The binder covers a mostly helical patch on the GGDEF domain of CsrD, an RNase E specificity factor from Escherichia coli. Two helical stretches and an adjoining loop offer leucine, phenylalanine and methionine side chains, mixed with threonines and a few charged groups. The binder is a nanobody of 124 residues.

Target sequence: THGIVMMIRLPDFNMLSDTWGHSQVEEQFFTLTNLLSTFMMRYPGALLARYHRSDFAALLPHRTLKEAESIAGQLIKAVDTLPNNKMLDRDDMIHIGICAWRSGQDTEQVMEHAESATRNAGLQGGNSWAIYDD

Starting binder: DVQLVESGGGLVQPGGSLRLSCAASGRTFSTKAMGWFRQAPGKEREFIGAIILSLGQAYYAVSEKGRFTISRDNSKNTLYLQMNSLRPEDTAVYYCAASRQPWAVLFPDLNDYWGQGTLVTVSS

Folding the sequences together gives this model.
Amino acid sequence: THGIVMMIRLPDFNMLSDTWGHSQVEEQFFTLTNLLSTFMMRYPGALLARYHRSDFAALLPHRTLKEAESIAGQLIKAVDTLPNNKMLDRDDMIHIGICAWRSGQDTEQVMEHAESATRNAGLQGGNSWAIYDD
Amino acid sequence: DVQLVESGGGLVQPGGSLRLSCAASGRTFSTKAMGWFRQAPGKEREFIGAIILSLGQAYYAVSEKGRFTISRDNSKNTLYLQMNSLRPEDTAVYYCAASRQPWAVLFPDLNDYWGQGTLVTVSS
């Protein structure tokens, strides 16, 4: 199969937990999880999983990179409705890394590419997305 | 089966205000969120804001920049949209929506119930 992998990261999750306590950060994480799960209902066959402590991985079968840009934009628009964490004076809640995936590709490599794109998204400021390029 | 009826639309001058109402009736116990959308001619239906009933607070599209306020009365069956400082680009049919899933209210394709809409025209 082939499609798109999107890594969705809560920036500075560990620092936020250490600074403000686990209960506040986990409540925000639950809210984001519920929003993300609902958002994925729009895309038949989509899968969403927690990848690491601060990351989600979304698999979008049969989607192109162009469609993924639109999907990421819509997700950011939805996340923008959520309250920012004013205690940390942040204007970002997620960074999204987008990578194409095809049958036969090394799964670890695909996830490393998505990770790289997620870091690049973080350089843009605010809720943001980036595509892995080469 | 839930019915939603919007009211309060009309003609208003730029800079004016309007309050829209959305009365919900029928089997409202399964409804988890209610919200407002609008659709200008030739454009896609646009999310304005919503209340997720279990959370009790309003969530707004960033583009509204604080001119619009959503509230719900004590009856829990009527949703309001207060619109201030209206501009000609606010001209649209305004729709009330309701969903059985809390966050589904944000997405036009996931809402379960829609009203017929009420026209708001902002013109001098």

Every structure and binding effect described here is computed, not measured. Residues are numbered sequentially along each chain, with no antibody scheme.

At the start, most contacts come from the binder's CDR3 loop, through Trp103, Leu106, Phe107, Asp109 and Leu110. Its CDR2 adds Tyr59 and its framework adds Val62. Each round applies a few substitutions to the running best.

## Round 1: T31I+L55R

Neither Thr31 in the binder's CDR1 nor Leu55 in CDR2 keeps steady contact with the target. Relative to the starting design, T31I+L55R makes the nanobody an equivalent binder in the prediction, and the pair is dropped. Arg55 gains a hydrogen bond to the target's own Thr31. Elsewhere, binder Gln101 meets target Met41 while Tyr59 leaves target Thr81, so gains and losses may cancel.

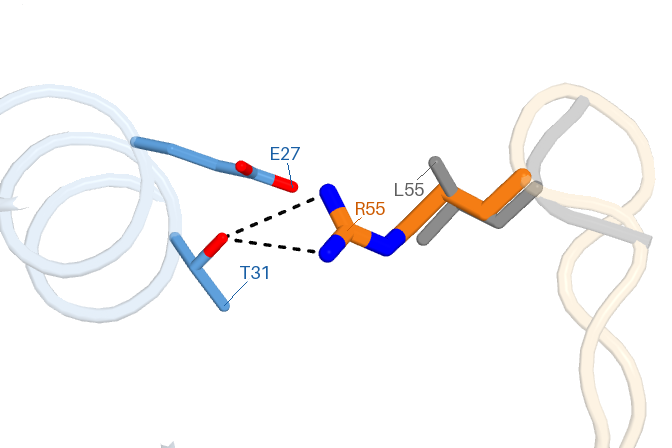
L55R beside target Glu27 and Thr31, with the old side chain gray, the new one orange and target residues blue. Here and below, any dashes link polar atoms that lie close in one sampled model; the text goes by what most predictions agree on, which may be fewer bonds.

## Round 2: L106N+F107S

Binder Leu106 rests on target Ala78, and Phe107 lies against target Leu35, Phe39, Arg42 and Ala78. Carrying L106N+F107S, the binder forms a predicted interaction far weaker than that of the running best. No reliable bound arrangement emerges. Small polar side chains probably cannot cover this largely greasy surface, though the two effects cannot be separated.

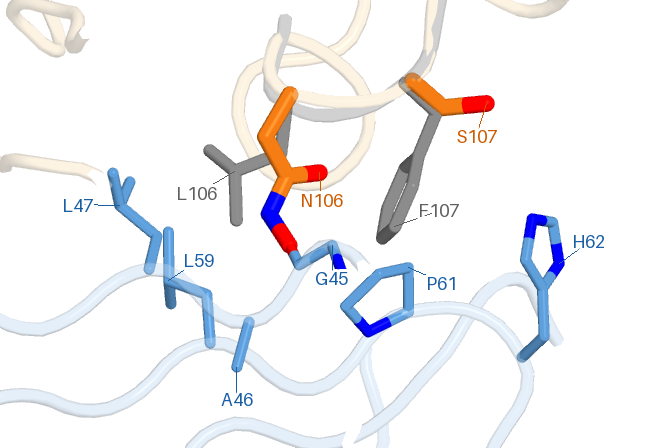
L106N+F107S, with the old binder laid onto the new pose, near target Leu47, Leu59, Pro61 and His62.

## Round 3: Y59T+W103V+F107Q

Three binder aromatics change. Tyr59 touches target Thr81, Leu82 and Pro83, Trp103 spans target Thr31, Asn34, Leu35, Thr38 and Leu82, and Phe107 occupies the site around target Phe39. Introducing Y59T+W103V+F107Q is expected to lower binding sharply. The binder can no longer be placed with confidence, plausibly because so much ring surface disappears at once.

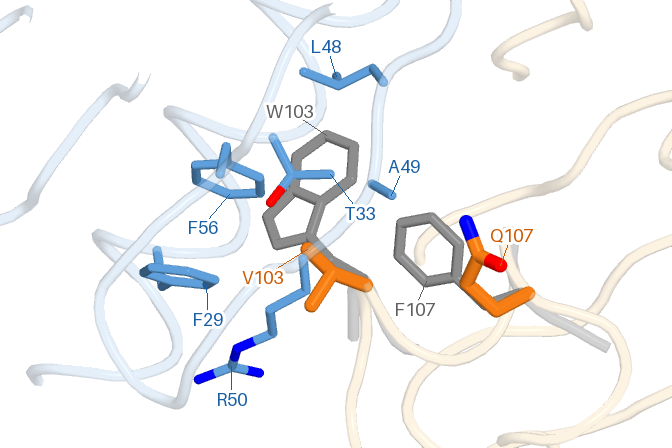
W103V and F107Q, with the old binder laid onto the new pose, near target Phe29, Leu48, Arg50 and Phe56.

## Round 4: W103I+D109Q

Binder Trp103 bridges a target helix and loop, while Asp109 forms a salt bridge with target Arg42. Relative to the running best, W103I+D109Q makes the nanobody a far poorer predicted binder. Its position on the target becomes uncertain. Short, branched isoleucine may lack the necessary reach, and glutamine gives up the charge, so either could be responsible.

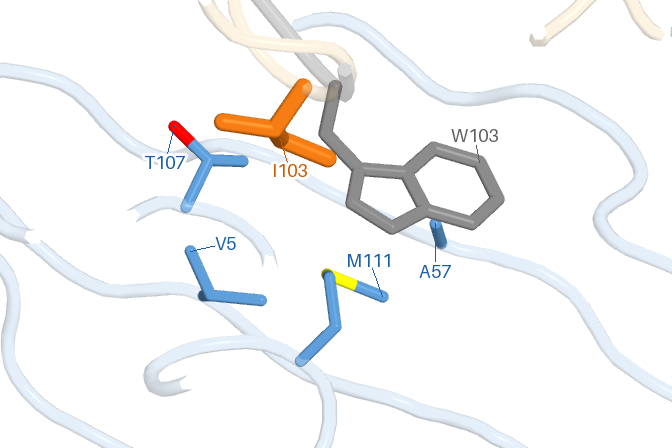
W103I, with the old binder laid onto the new pose, near target Val5, Ala57, Thr107 and Met111.

## Round 5: Q57D+W103M

Gln57 in CDR2 grazes target Pro83, and Trp103 lies across target Leu35 and Leu82. Carrying Q57D+W103M, the binder forms a modelled interaction that roughly matches that of the running best, so the starting design stays.

Asp57 has no lasting contact, but Met103 keeps all of tryptophan's partners except target Thr31. Nearby, the binder gains contacts at target Met41 and Thr38 and loses others at Thr81 and Ala78. A long, flexible, hydrophobic side chain seems able to stand in for the ring.

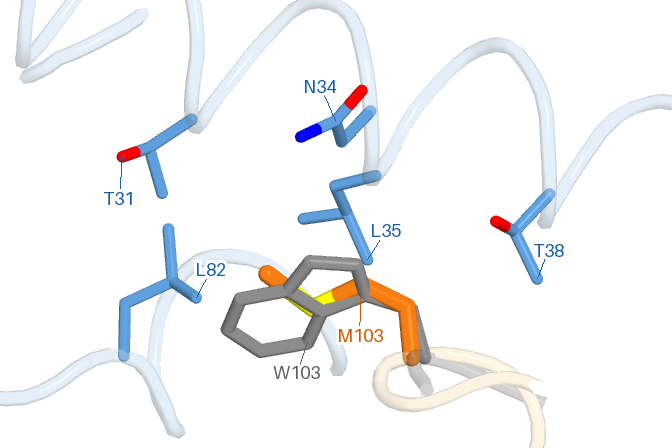
W103M against target Thr31, Asn34, Leu35, Thr38 and Leu82.

## Round 6: A33G+L53F+Q101N

Binder Ala33, Leu53 and Gln101, one in each CDR, have no steady target partners. Introducing A33G+L53F+Q101N is predicted to raise binding, and all three are carried forward. Asn101 brushes target Thr38 and Met41, while Gly33 and Phe53 stay off the interface. Such light contact explains little, and no single substitution can take the credit.

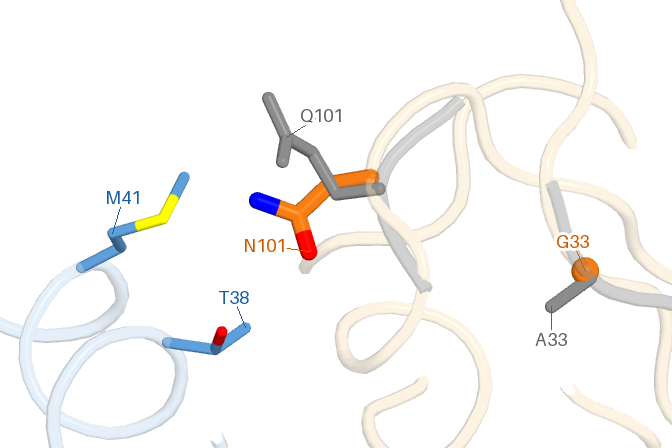
Q101N and A33G, shown with target Thr38 and Met41.

## Round 7: T31I+R100L

Binder Thr31 and Arg100, the latter in CDR3, both lack lasting contact with the target. Relative to the running best, T31I+R100L makes the nanobody a slightly better binder by computation, and the pair is kept. Neither new side chain engages the target, so the contacts leave this small gain unexplained.

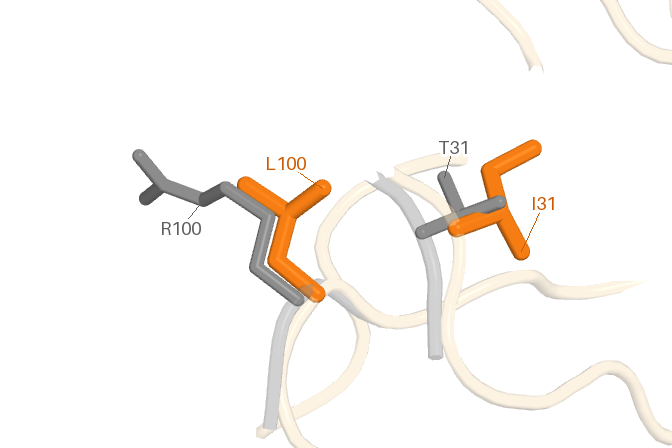
T31I+R100L, with no target residue close enough to draw.

## Round 8: Q57S+W103F

In the running best, Gln57 sits against target Pro83, and Trp103 still stretches from the helix to target Leu82. Carrying Q57S+W103F, the binder forms a weaker predicted interaction, and the pair is set aside. Phe103 holds the helix contacts but loses target Leu82, while Ser57 only skims Pro83. Methionine retained Leu82, which suggests that reach matters more here than aromatic character.

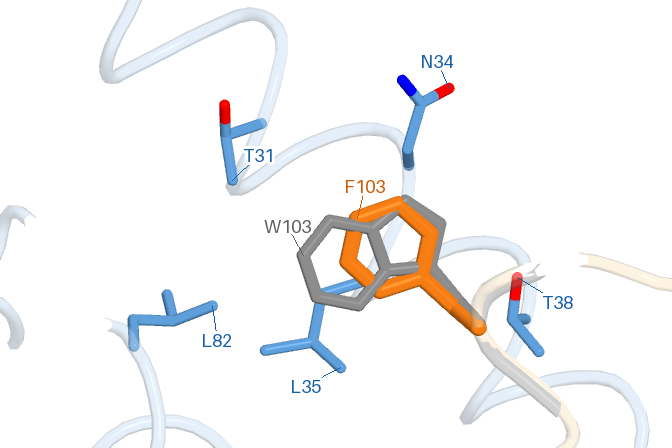
W103F against target Thr31, Asn34, Leu35, Thr38 and Leu82.

## Round 9: F29S+K32E

Phe29 and Lys32 belong to CDR1, and neither steadily touches the target. Introducing F29S+K32E is expected to leave binding about intact, and the running best stands. The new residues also stay clear, although binder Leu106 picks up target Thr81. Lying outside the interface probably lets these positions tolerate a lost ring and a reversed charge.

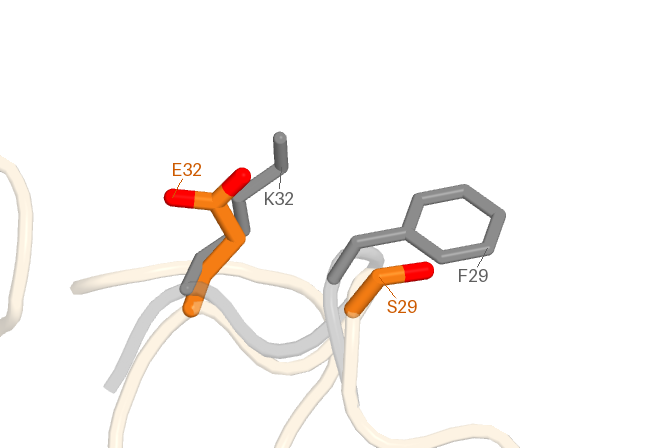
F29S+K32E, with no target residue near enough to show.

## Round 10: K32E+Q57S

Binder Lys32 has no regular partner, whereas Gln57 leans on target Pro83. Relative to the running best, K32E+Q57S yields an equivalent predicted binder and is not kept. Ser57 lets go of Pro83, and target Thr38 trades its contact with binder Phe107 for a hydrogen bond with Asn101. The Gln57 contact looks dispensable, which points to W103F as the likelier cost in round 8.

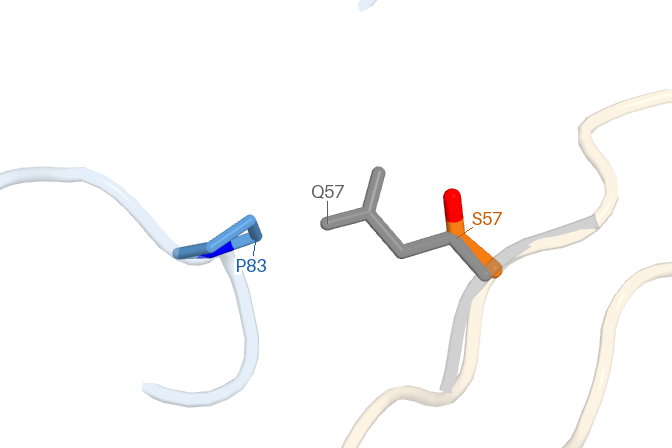
Q57S beside target Pro83.

## Round 11: N101V+A104L+L110D

In CDR3, Asn101 lightly touches target Thr38 and Met41, Ala104 grazes Thr38, and Leu110 presses against Thr38 and Arg42. Carrying N101V+A104L+L110D, the binder forms a far weaker computed interaction than the running best, with no dependable docking arrangement. Aspartate might seem a natural partner for target Arg42, but it replaces hydrophobic packing with a charge that is costly to bury. Leu104 may also crowd the target helix.

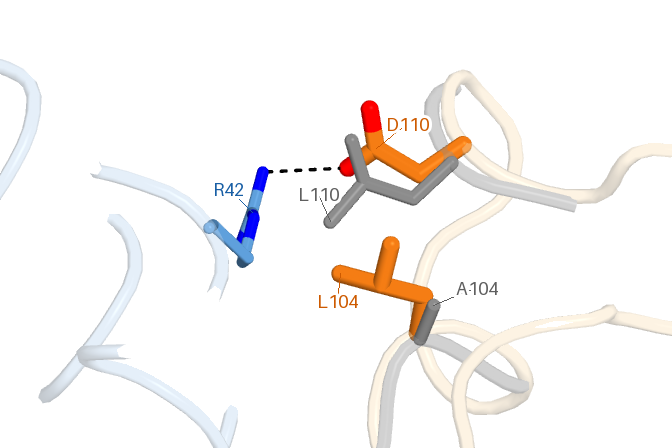
L110D and A104L, with the old binder laid onto the new pose, near target Arg42.

## Round 12: Q57S+N111V

Binder Gln57 contacts target Pro83, while Asn111 in CDR3 has no steady partner. Introducing Q57S+N111V is predicted to leave binding much as it is, so nothing is carried forward. Neither new residue holds on to the target. Binder Asn101 again hydrogen bonds to target Thr38, perhaps offsetting the lost proline contact.

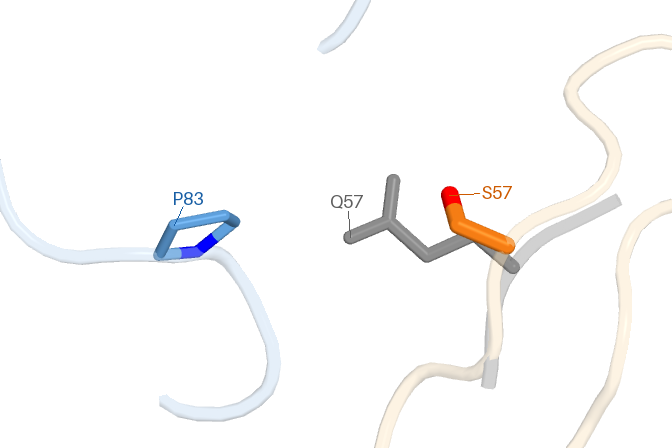
Q57S shown with target Pro83.

## Round 13: Q57W+D109W

Binder Gln57 lies on target Pro83, and Asp109 pairs with target Arg42. Relative to the running best, Q57W+D109W makes the nanobody a far poorer binder in the model, and its placement is unreliable. Two bulky rings may be hard to fit. As in round 4, the salt bridge is also removed, which suggests that it matters, although neither round isolates it.

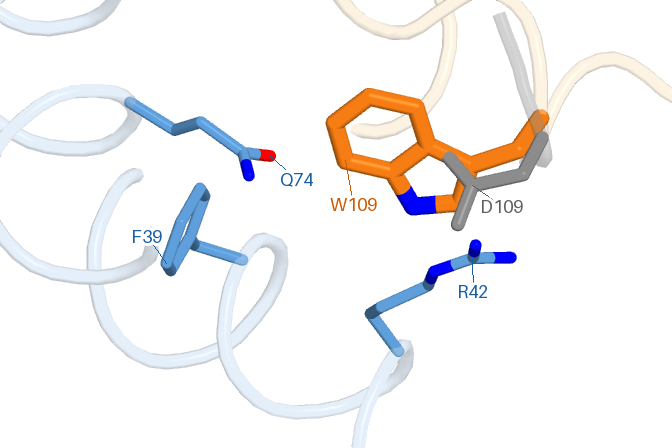
D109W shown with target Phe39, Arg42 and Gln74.

## Round 14: L100R+W103F

Binder Leu100, which has no steady target contact, reverts to arginine, while Trp103 changes at its site between target Thr31 and Leu82. Carrying L100R+W103F, the binder forms a predicted interaction far weaker than that of the running best. Phe103 again misses target Leu82, and Arg100 finds no partner. Undoing part of round 7 may add to the cost, but the contacts do not explain the size of the drop.

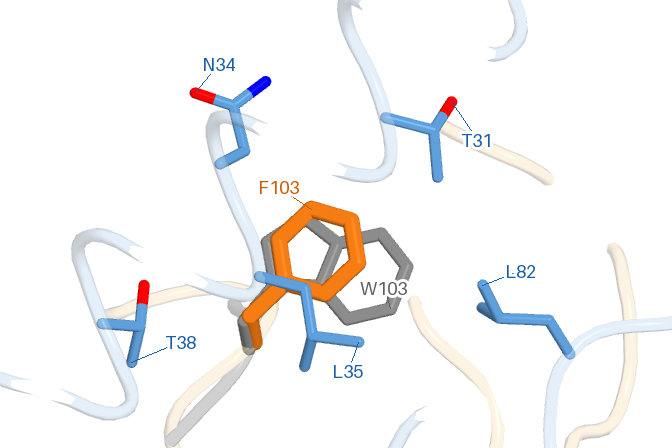
W103F among target Thr31, Asn34, Leu35, Thr38 and Leu82.

## Round 15: K32E+N111V

Neither Lys32 nor Asn111 of the binder keeps contact with the target. Introducing K32E+N111V is expected to raise binding, and both are kept. The new side chains remain off the interface, while target Thr38 gains a hydrogen bond with binder Asn101 and loses Phe107. That same exchange brought no gain in round 10, and each substitution appeared earlier in neutral pairs, so the cause is unclear.

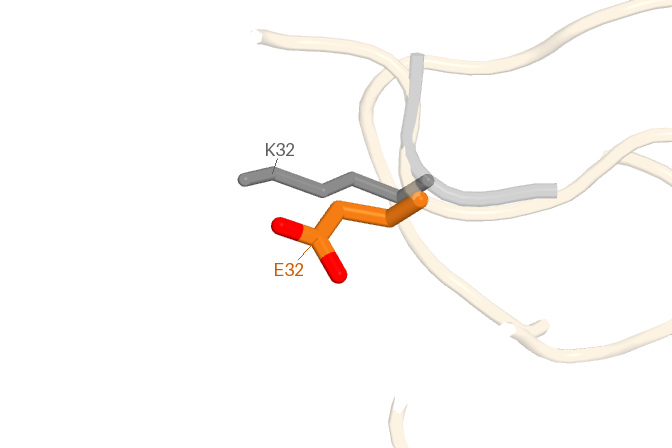
K32E, with no target residue within drawing range.

## What this target wants

The overall best design is the one from round 15, carrying T31I+K32E+A33G+L53F+R100L+Q101N+N111V. It is predicted to bind far better than the start, with a confidently modelled interface.

Final binder: DVQLVESGGGLVQPGGSLRLSCAASGRTFSIEGMGWFRQAPGKEREFIGAIIFSLGQAYYAVSEKGRFTISRDNSKNTLYLQMNSLRPEDTAVYYCAASLNPWAVLFPDLVDYWGQGTLVTVSS

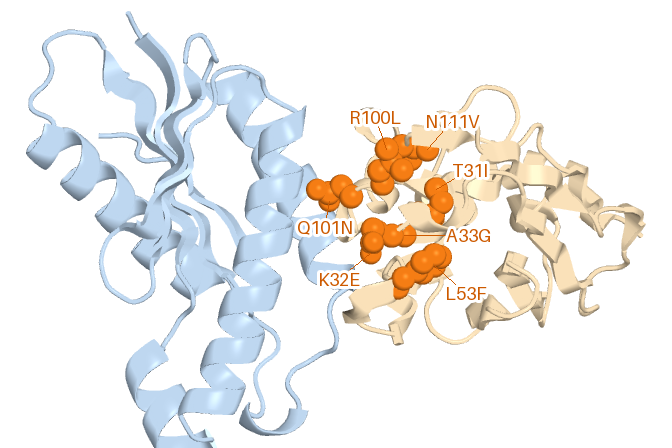
The final complex, with the target pale blue, the binder pale orange and side chains that differ from the start as orange spheres.

The predictions favor a hydrophobic CDR3 core. Binder position 103 does best with a side chain that reaches both target Leu35 and Leu82, as tryptophan and methionine do. Phe107 supplies a ring against target Leu35 and Phe39, Leu106 covers target Ala78, and Leu110 lies over target Thr38, Met41 and Arg42.

Around that core, they favor an acidic residue at binder position 109 facing target Arg42, and the best design has a small polar Asn101 hydrogen bonded to target Thr38. Binder Tyr59 covers target Thr81 to Pro83, supported by framework Phe47 on target Thr81 and by Val62 and Lys65 at target Asp80.

The predictions argue against combinations that make the core small or polar, remove the charge at 109, or put phenylalanine at 103. The computed gains all come from grouped substitutions at positions with little or no target contact, made while the core side chains stay as they are.